# Mutating a minibinder against a bacterial polymerase beta nucleotidyltransferase domain-containing protein

Target sequence: MEQLKNIAKKYGITLIYLFGSQAKNGVAYLYDRSYRVKKRSDLDIGVVFKNFPINAKEKIKIYEELYTDLALLFDPFEIDLIFLQEINPLLQLEAIKGFAIYVEDEIFQEDYEELVMKKAEDLRFKKREFDKEVLEARKDGYFEIEL

Starting minibinder: GMTKFERRAKMLRLLSEMAEIVVDDPGDPDWLDRAIELAKELEKLVGSPALKKAVKKISDALDKVEANGGEITEEGIEELLQALEEFVPVLAFE

Computed backbone of the complex, before any changes:
């Protein structure tokens, strides 16, 4: 727990989520380091930065160092590290459904999660409407057969 | 052999070294040969089609610099750094 807080502060991270099929095991391991891990899949770790690193060299260096720090903290888990701010909202939604293992600011967490849920719902709606249009177009033969 | 952690850590170190060389050491007369060597080492570690495509973008960017006589432009730096940066999310979702 203290190691996780120190890592978050080192990199300016405001939120850390564990998600995916190993998330509960990851949480249990944080509270009991004697917990024996049976590997089936990777532990998904999502992070949100207070100030997202937009400089490419800096982002790559942060990813390398943070990956190493988290991999050591969660050893023997194999981890996947995801910068949540650079992925689509549907994938971010999967992270917020997991466990928030580090929260710097609860108000920020609430605002972030609300925004993700709204963006994910908007994206899902647009995808459904696009799929309906493609299906109707194929049924009628107007868009693909003539070209 | 090499564990998944050791393989991923090595891939990320190679990326970081290439990014540092391009930004910090472009005046080093050996910089391009060093970057190409790092890219070849990275290529040996990638196994998936998505990662192989991501490495190819890095190699292609380096080939353009080599074709330009080893002199890198601001556009060449940006293209190379973008290719390096794009590798990271591909690795994360593998």
């Amino acid at each position: 727990m203290e190691q996780l807080k120190n890592i978050a502060k080192k990199y300016g991270i405001t939120l850390i989520y564990l998600f995916g099929s190993q998330a509960k095991n990851g949480v249990a391991y944080l509270y009991d380091r004697s917990y024996r891990v049976k590997k089936r899949s990777d532990l998904d770790i999502g992070v949100v930065f207070k100030n997202f690193p937009i400089n490419a060299k800096e982002k790559i260096k942060i990813y390398e160092e943070l990956y190493t720090d988290l991999a050591l903290l969660f050893d023997p888990f194999e981890i996947d590290l995801i910068f949540l701010q650079e992925i689509n909202p549907l994938l971010q939604l999967e992270a917020i459904k997991g466990f928030a293992i580090y929260v710097e600011d609860e108000i920020f967490q609430e605002d972030y999660e609300e925004l993700v849920m709204k963006k994910a719902e908007d994206l899902r709606f647009k995808k459904r409407e696009f799929d309906k249009e493609v299906l109707e177009a194929r049924k009628d033969g107007y868009f693909e057969i003539e070209l | 052999g090499m564990t998944k952690f050791e393989r991923r850590a090595k891939m990320l170190r190679l990326l970081s070294e290439m990014a540092e060389i391009v930004v910090d050491d472009p005046g080093d007369p050996d910089w391009l040969d060093r970057a190409i060597e790092l890219a070849k080492e990275l290529e040996k570690l990638v196994g998936s089609p998505a990662l192989k495509k991501a490495v190819k973008k890095i190699s292609d960017a380096l080939d353009k610099v080599e074709a330009n006589g080893g002199e890198i432009t601001e556009e060449g730096i940006e293209e190379l750094l973008q290719a390096l940066e794009e590798f990271v999310p591909v690795l994360a979702f593998e």

All structures and binding outcomes here were predicted by a model rather than measured.

## Round 1: F93E

In the starting design, the first parent, Phe93 on helix 4 rested against the target's Ile82, Ile87 and Leu91. The predicted effect of F93E was strongly negative. Glutamate found no lasting contact, probably because this hydrophobic patch offers nothing to a charged side chain.

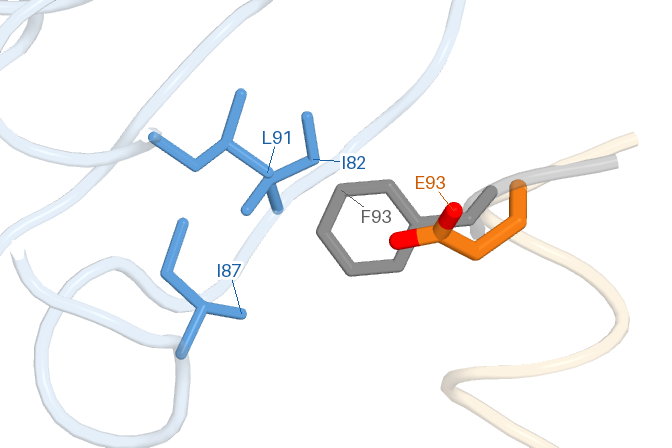
F93E beside target Ile82, Ile87 and Leu91, with the old side chain gray, the new one orange and target residues blue. Here and below, any dashes link polar atoms that lie close in one sampled model; the text counts only contacts that most of the models share.

## Round 2: E71K

E71K reversed the charge of a binder loop residue with no stable target contact. The predicted effect was neutral, and the parent stayed. Lys71 found no partner either, suggesting that charge mattered little this far from the interface.

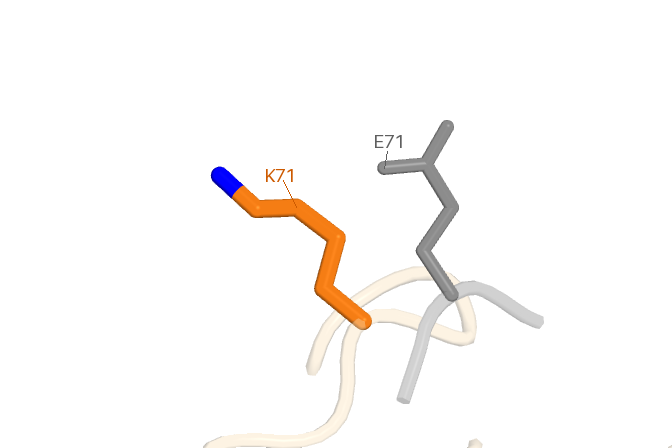
E71K, with no target residue near enough to draw.

## Round 3: L84K

Leu84, on binder helix 4, only grazed the target's Ile60. L84K was expected to hurt badly, and the binder could no longer be placed reliably. Leucine may support the binder's own helical packing as well as the interface, in a spot where burying a charge is costly.

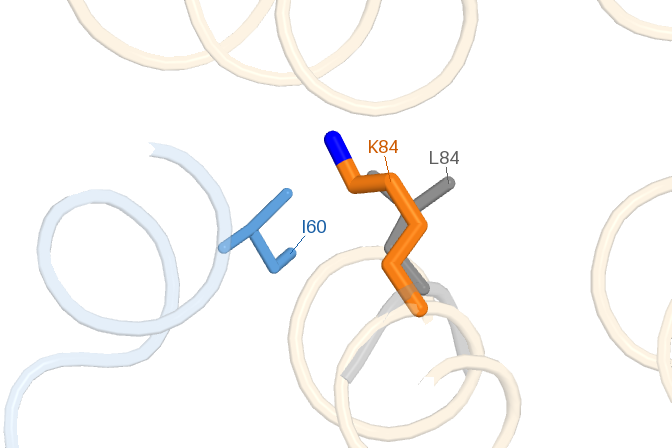
L84K overlaid on the parent's pose, near target Ile60.

## Round 4: A9K

A9K lengthened a residue on binder helix 1 that brushed the target's Tyr67. It was expected neither to help nor to hurt and was dropped. Lys9 skimmed target Tyr67 and Thr68, while binder Arg13 gained contact with target Glu64. Position 9 seemed to have room to spare.

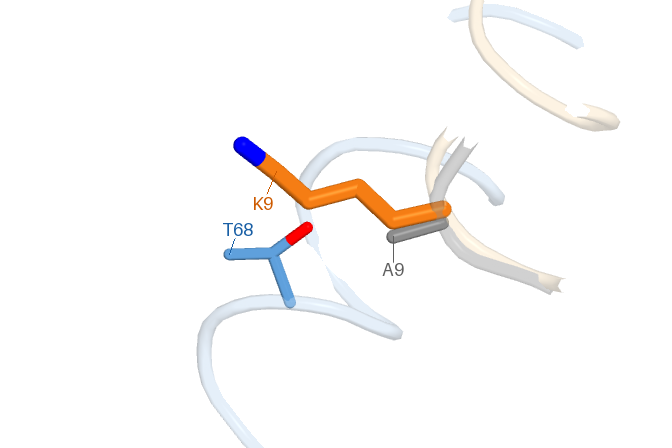
A9K near target Thr68.

## Round 5: R8K

Arg8, on binder helix 1, lay against the target's Tyr67, hydrogen-bonded to its Ile79 backbone and formed a salt bridge with its Asp80. R8K had a positive predicted effect and became the parent.

Lysine kept those interactions, while binder Phe93 lost contact with target Ile87. The smaller charged group may fit more easily, but the contacts do not explain the gain.

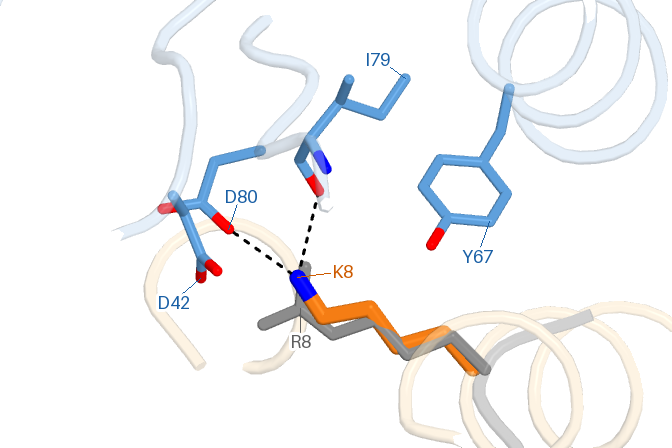
R8K among target Asp42, Tyr67, Ile79 and Asp80.

## Round 6: S16E

Further along helix 1, the binder's Ser16 hydrogen-bonded to target Glu64. S16E was expected to hurt considerably. Glu16 leaned on target Lys61, the hydrogen bond vanished, and binder Glu20 lost its salt bridge to that lysine. The longer, acidic side chain was probably repelled by Glu64 and disturbed the neighboring ion pair.

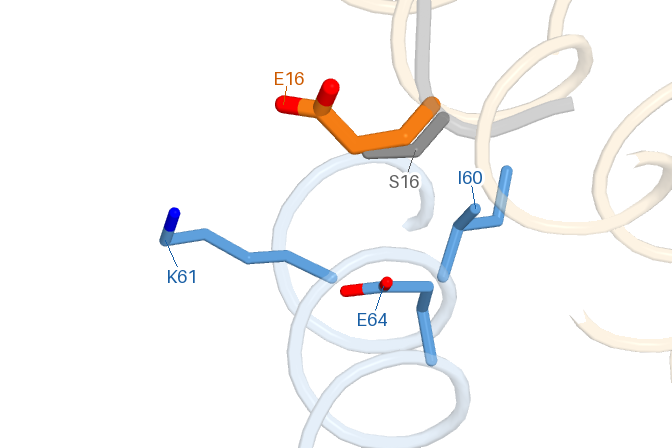
S16E with target Ile60, Lys61 and Glu64.

## Round 7: T3S/R13S/K56E

Of these binder residues, only Arg13 on helix 1 held a target contact, with Glu64; Thr3 sat in a loop and Lys56 on helix 3. The prediction hardly moved, so the parent was retained. Ser13 just reached Glu64 and the other two remained unengaged, suggesting that the arginine's contact was dispensable.

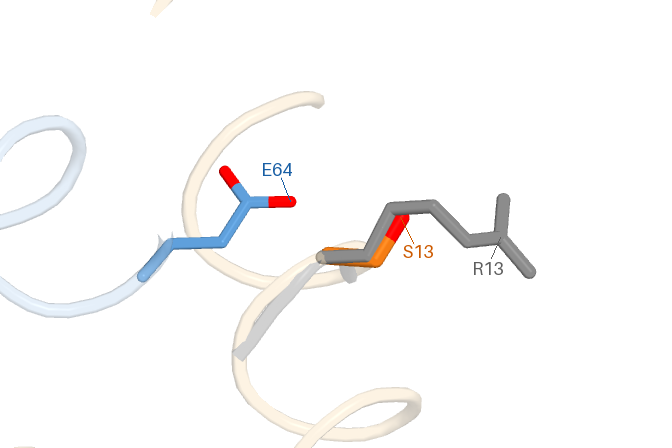
R13S beside target Glu64.

## Round 8: A19S/D24N/A92L

Ala19 and Asp24 on binder helix 1 both met target Lys57, the aspartate through a salt bridge. Ala92 on helix 4 lightly touched target Tyr63, Asp80, Leu81 and Ile82. Together the mutations had a strongly negative predicted effect, leaving no trustworthy placement. Losing the charge pair or crowding position 92 could be responsible, but this round could not separate the causes.

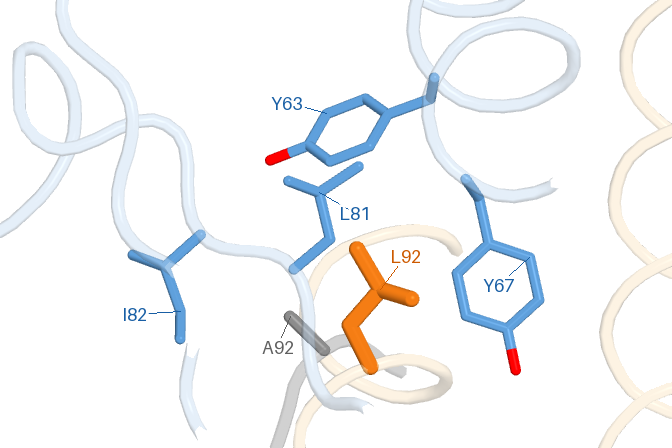
A92L with target Tyr63, Tyr67, Leu81 and Ile82.

## Round 9: K8F/A19E/E85L

The binder's Lys8 paired with target Asp80, and its Ala19 sat against target Lys57. Its Glu85, on helix 4, contacted target Ala56 and formed a salt bridge with target Lys59. The combination was expected to hurt severely. No dependable binding arrangement emerged, perhaps because hydrophobic replacements removed charge pairing from both helices.

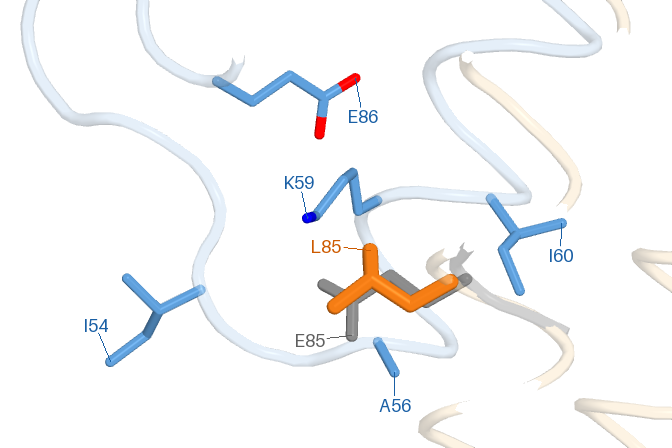
E85L overlaid on the parent's pose, near target Ala56, Lys59 and Ile60.

## Round 10: F5Y/S16K/E85M

Phe5 on binder helix 1 covered target Tyr67, Thr68 and Ala71, while binder Ser16 and Glu85 engaged target Glu64 and Lys59, respectively. The predicted effect was sharply negative.

Lys16 formed salt bridges with target Glu64 and Glu65, and some packing appeared elsewhere. However, Tyr5 lost Thr68, Met85 could not pair with Lys59's charge, binder Ala19 left target Lys57, and binder Glu20 lost its bridge to target Lys61. The losses may have outweighed the gains, though no single mutation can be blamed.

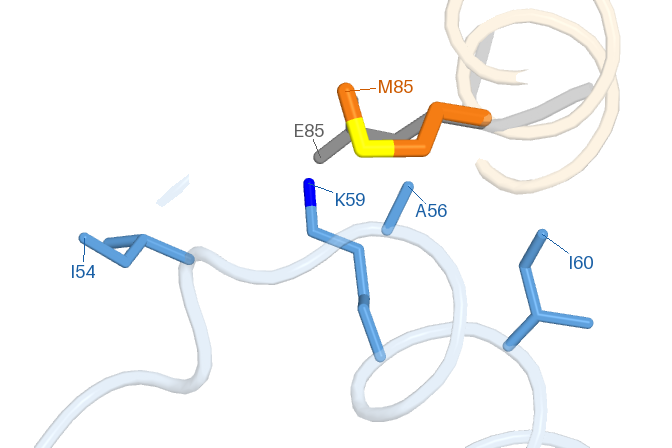
E85M with target Ile54, Ala56, Lys59 and Ile60.

## Round 11: L15Y

Leu15 on binder helix 1 made only glancing contact with target Ile60. L15Y was expected to hurt greatly, and the binder's placement became uncertain. Like binder Leu84, this leucine may occupy a snug hydrophobic space, ill suited to a large ring bearing a hydroxyl.

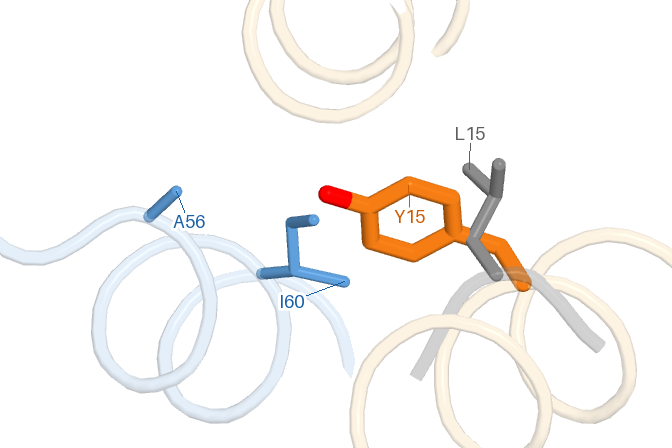
L15Y overlaid on the parent's pose, near target Ala56 and Ile60.

## Round 12: R13N/S16D/E85Y

The parent's Arg13 and Ser16 both contacted target Glu64, and its Glu85 paired with target Lys59. Replacing all three had a large negative predicted effect.

The binder docked differently, with Asn13 and Asp16 engaging target Arg138, Asp16 close to the like-charged target Asp131, and Tyr85 against target Glu133. The mutations had probably spoiled the match to the original site without finding an equal elsewhere.

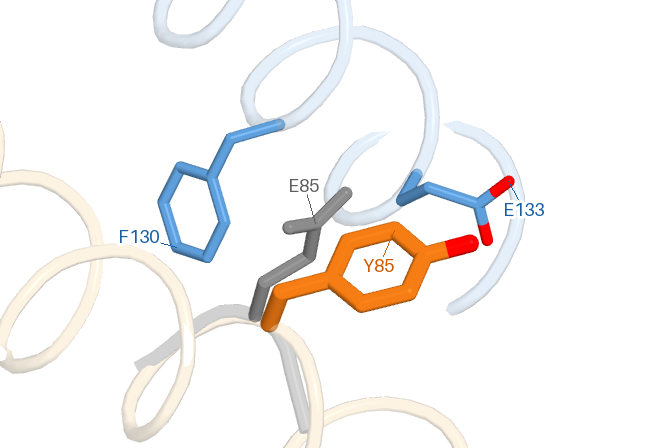
E85Y near target Phe130 and Glu133, with the parent overlaid on the new pose.

## Round 13: S16T

S16T added a methyl group to the binder serine that hydrogen-bonded to target Glu64. It was expected to help and was carried forward alongside R8K. Thr16 preserved the bond and also nestled against target Lys61. Threonine likely suited this spot by keeping a short hydroxyl-bearing side chain while adding a little nonpolar surface.

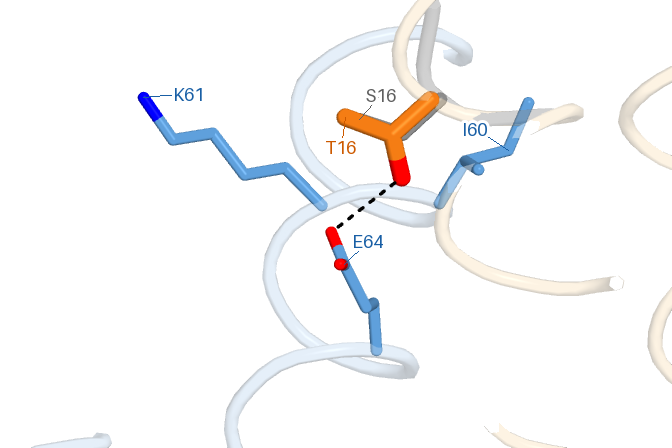
S16T with target Ile60, Lys61 and Glu64.

## Round 14: T16Y

T16Y put an aromatic ring where the new parent's threonine met target Lys61 and Glu64. The predicted effect was heavily negative. Tyr16 spread over target Lys57, Ile60 and Lys61, and contacts formed elsewhere, but the Glu64 hydrogen bond was gone. Tyrosine's hydroxyl presumably sat too far from the backbone to replace threonine's.

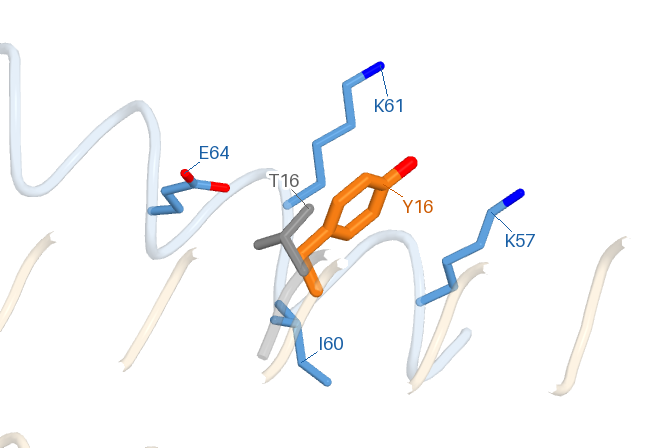
T16Y among target Lys57, Ile60, Lys61 and Glu64.

## Round 15: A92L

A92L, now alone, enlarged the binder alanine that skimmed target Tyr63, Asp80, Leu81 and Ile82. It was expected to hurt substantially. Leu92 pressed against target Tyr63, Tyr67 and Leu81, so contacts alone do not explain the loss. Its bulk may have kept helix 4 from seating well, which could also have contributed in round 8.

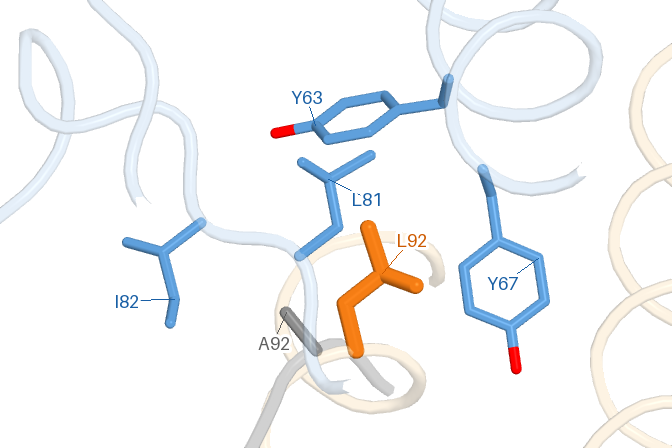
A92L among target Tyr63, Tyr67, Leu81 and Ile82.

## Round 16: A9S/Q82R/P89K

The binder's Ala9 grazed target Tyr67; on its helix 4, Gln82 had no persistent partner and Pro89 just reached target Glu86. The predicted effect was positive, and all three mutations entered the parent.

Ser9 remained marginal and Arg82 unengaged, while Lys89 lay against Glu86. Binder Leu81 gained contact with target Ala56, as did binder Glu85 and Val88 with target Ile60. Replacing a helix-distorting proline with a positive residue near an acid may have settled helix 4, but P89K was never tested alone.

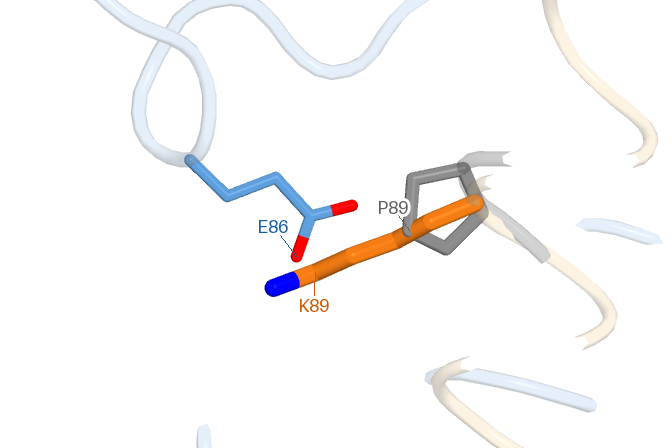
P89K beside target Glu86.

## Round 17: R13S

In this parent, Arg13 only brushed target Glu64. R13S was predicted to make little difference and was not kept. Serine made the same faint contact, supporting round 7's suggestion that the long, charged side chain added little.

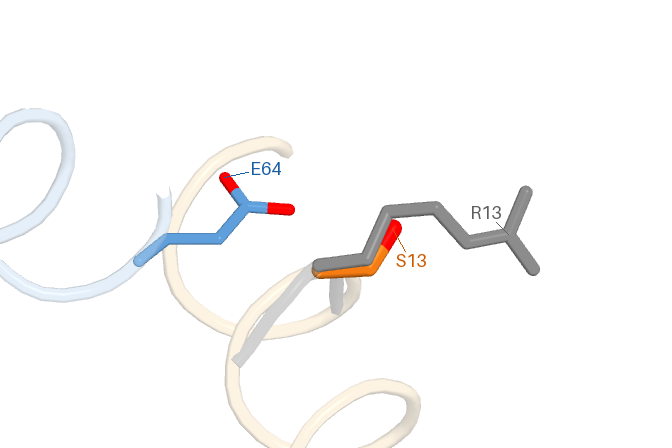
R13S near target Glu64.

## Round 18: E20Q/E85K/K89I

The binder's Glu20 and Glu85 formed salt bridges with target Lys61 and Lys59, respectively, and its Lys89 contacted target Glu86. This set was expected to hurt markedly.

The binder shifted: Gln20 lost its bridge, Lys85 brought positive charge close to Lys59, and Ile89 stayed against Glu86. Removing acids opposite a lysine-rich surface is a plausible cause, although the individual effects are unknown.

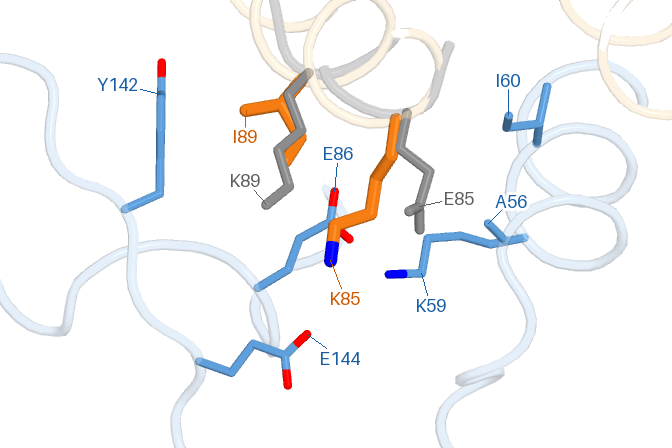
E85K/K89I with target residues including Ala56, Lys59, Ile60 and Glu86.

## What this target wants from a binder

The best design came from round 16. It carried R8K/A9S/S16T/Q82R/P89K, had a confidently modelled interface and was predicted to be far better than the start.

Final sequence: GMTKFERKSKMLRLLTEMAEIVVDDPGDPDWLDRAIELAKELEKLVGSPALKKAVKKISDALDKVEANGGEITEEGIEELLRALEEFVKVLAFE

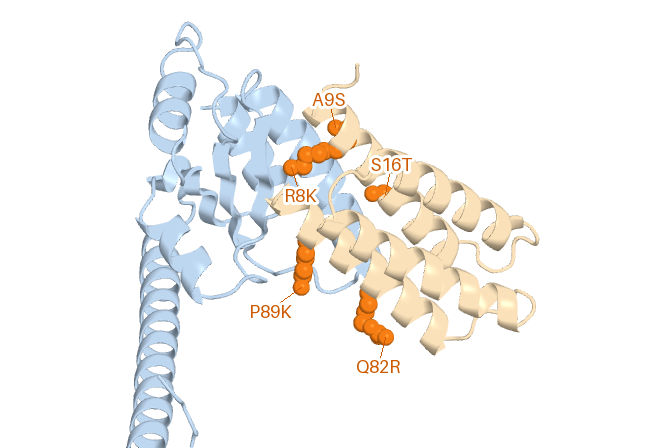
The final complex, with the target pale blue, the binder pale orange and side chains that differ from the start as orange spheres.

The predictions favored an interface built from binder helices 1 and 4. Its hydrophobic contacts came from binder Phe5 and Leu12 around target Tyr67, binder Leu84 and Val88 at target Ile60, and binder Phe93 at target Ile82 and Leu91.

Around these, the favored design matched charges. Binder Lys4 and Lys8 faced target Asp42 and Asp80, with lysine preferred to arginine at position 8. Binder Glu20, Asp24 and Glu85 faced target Lys61, Lys57 and Lys59, although these acids were only mutated in combinations. Binder position 16 did best with threonine's short reach to target Glu64, and lysine at 89 belonged to a helpful set.

The predictions argued against charge at binder positions 84 and 93, extra bulk at 15 and 92, and long or charged side chains at 16, while positions 3, 9, 13, 56 and 71 tolerated the changes tried. Light contact did not make a residue safe to replace, and added contacts did not ensure better predicted binding.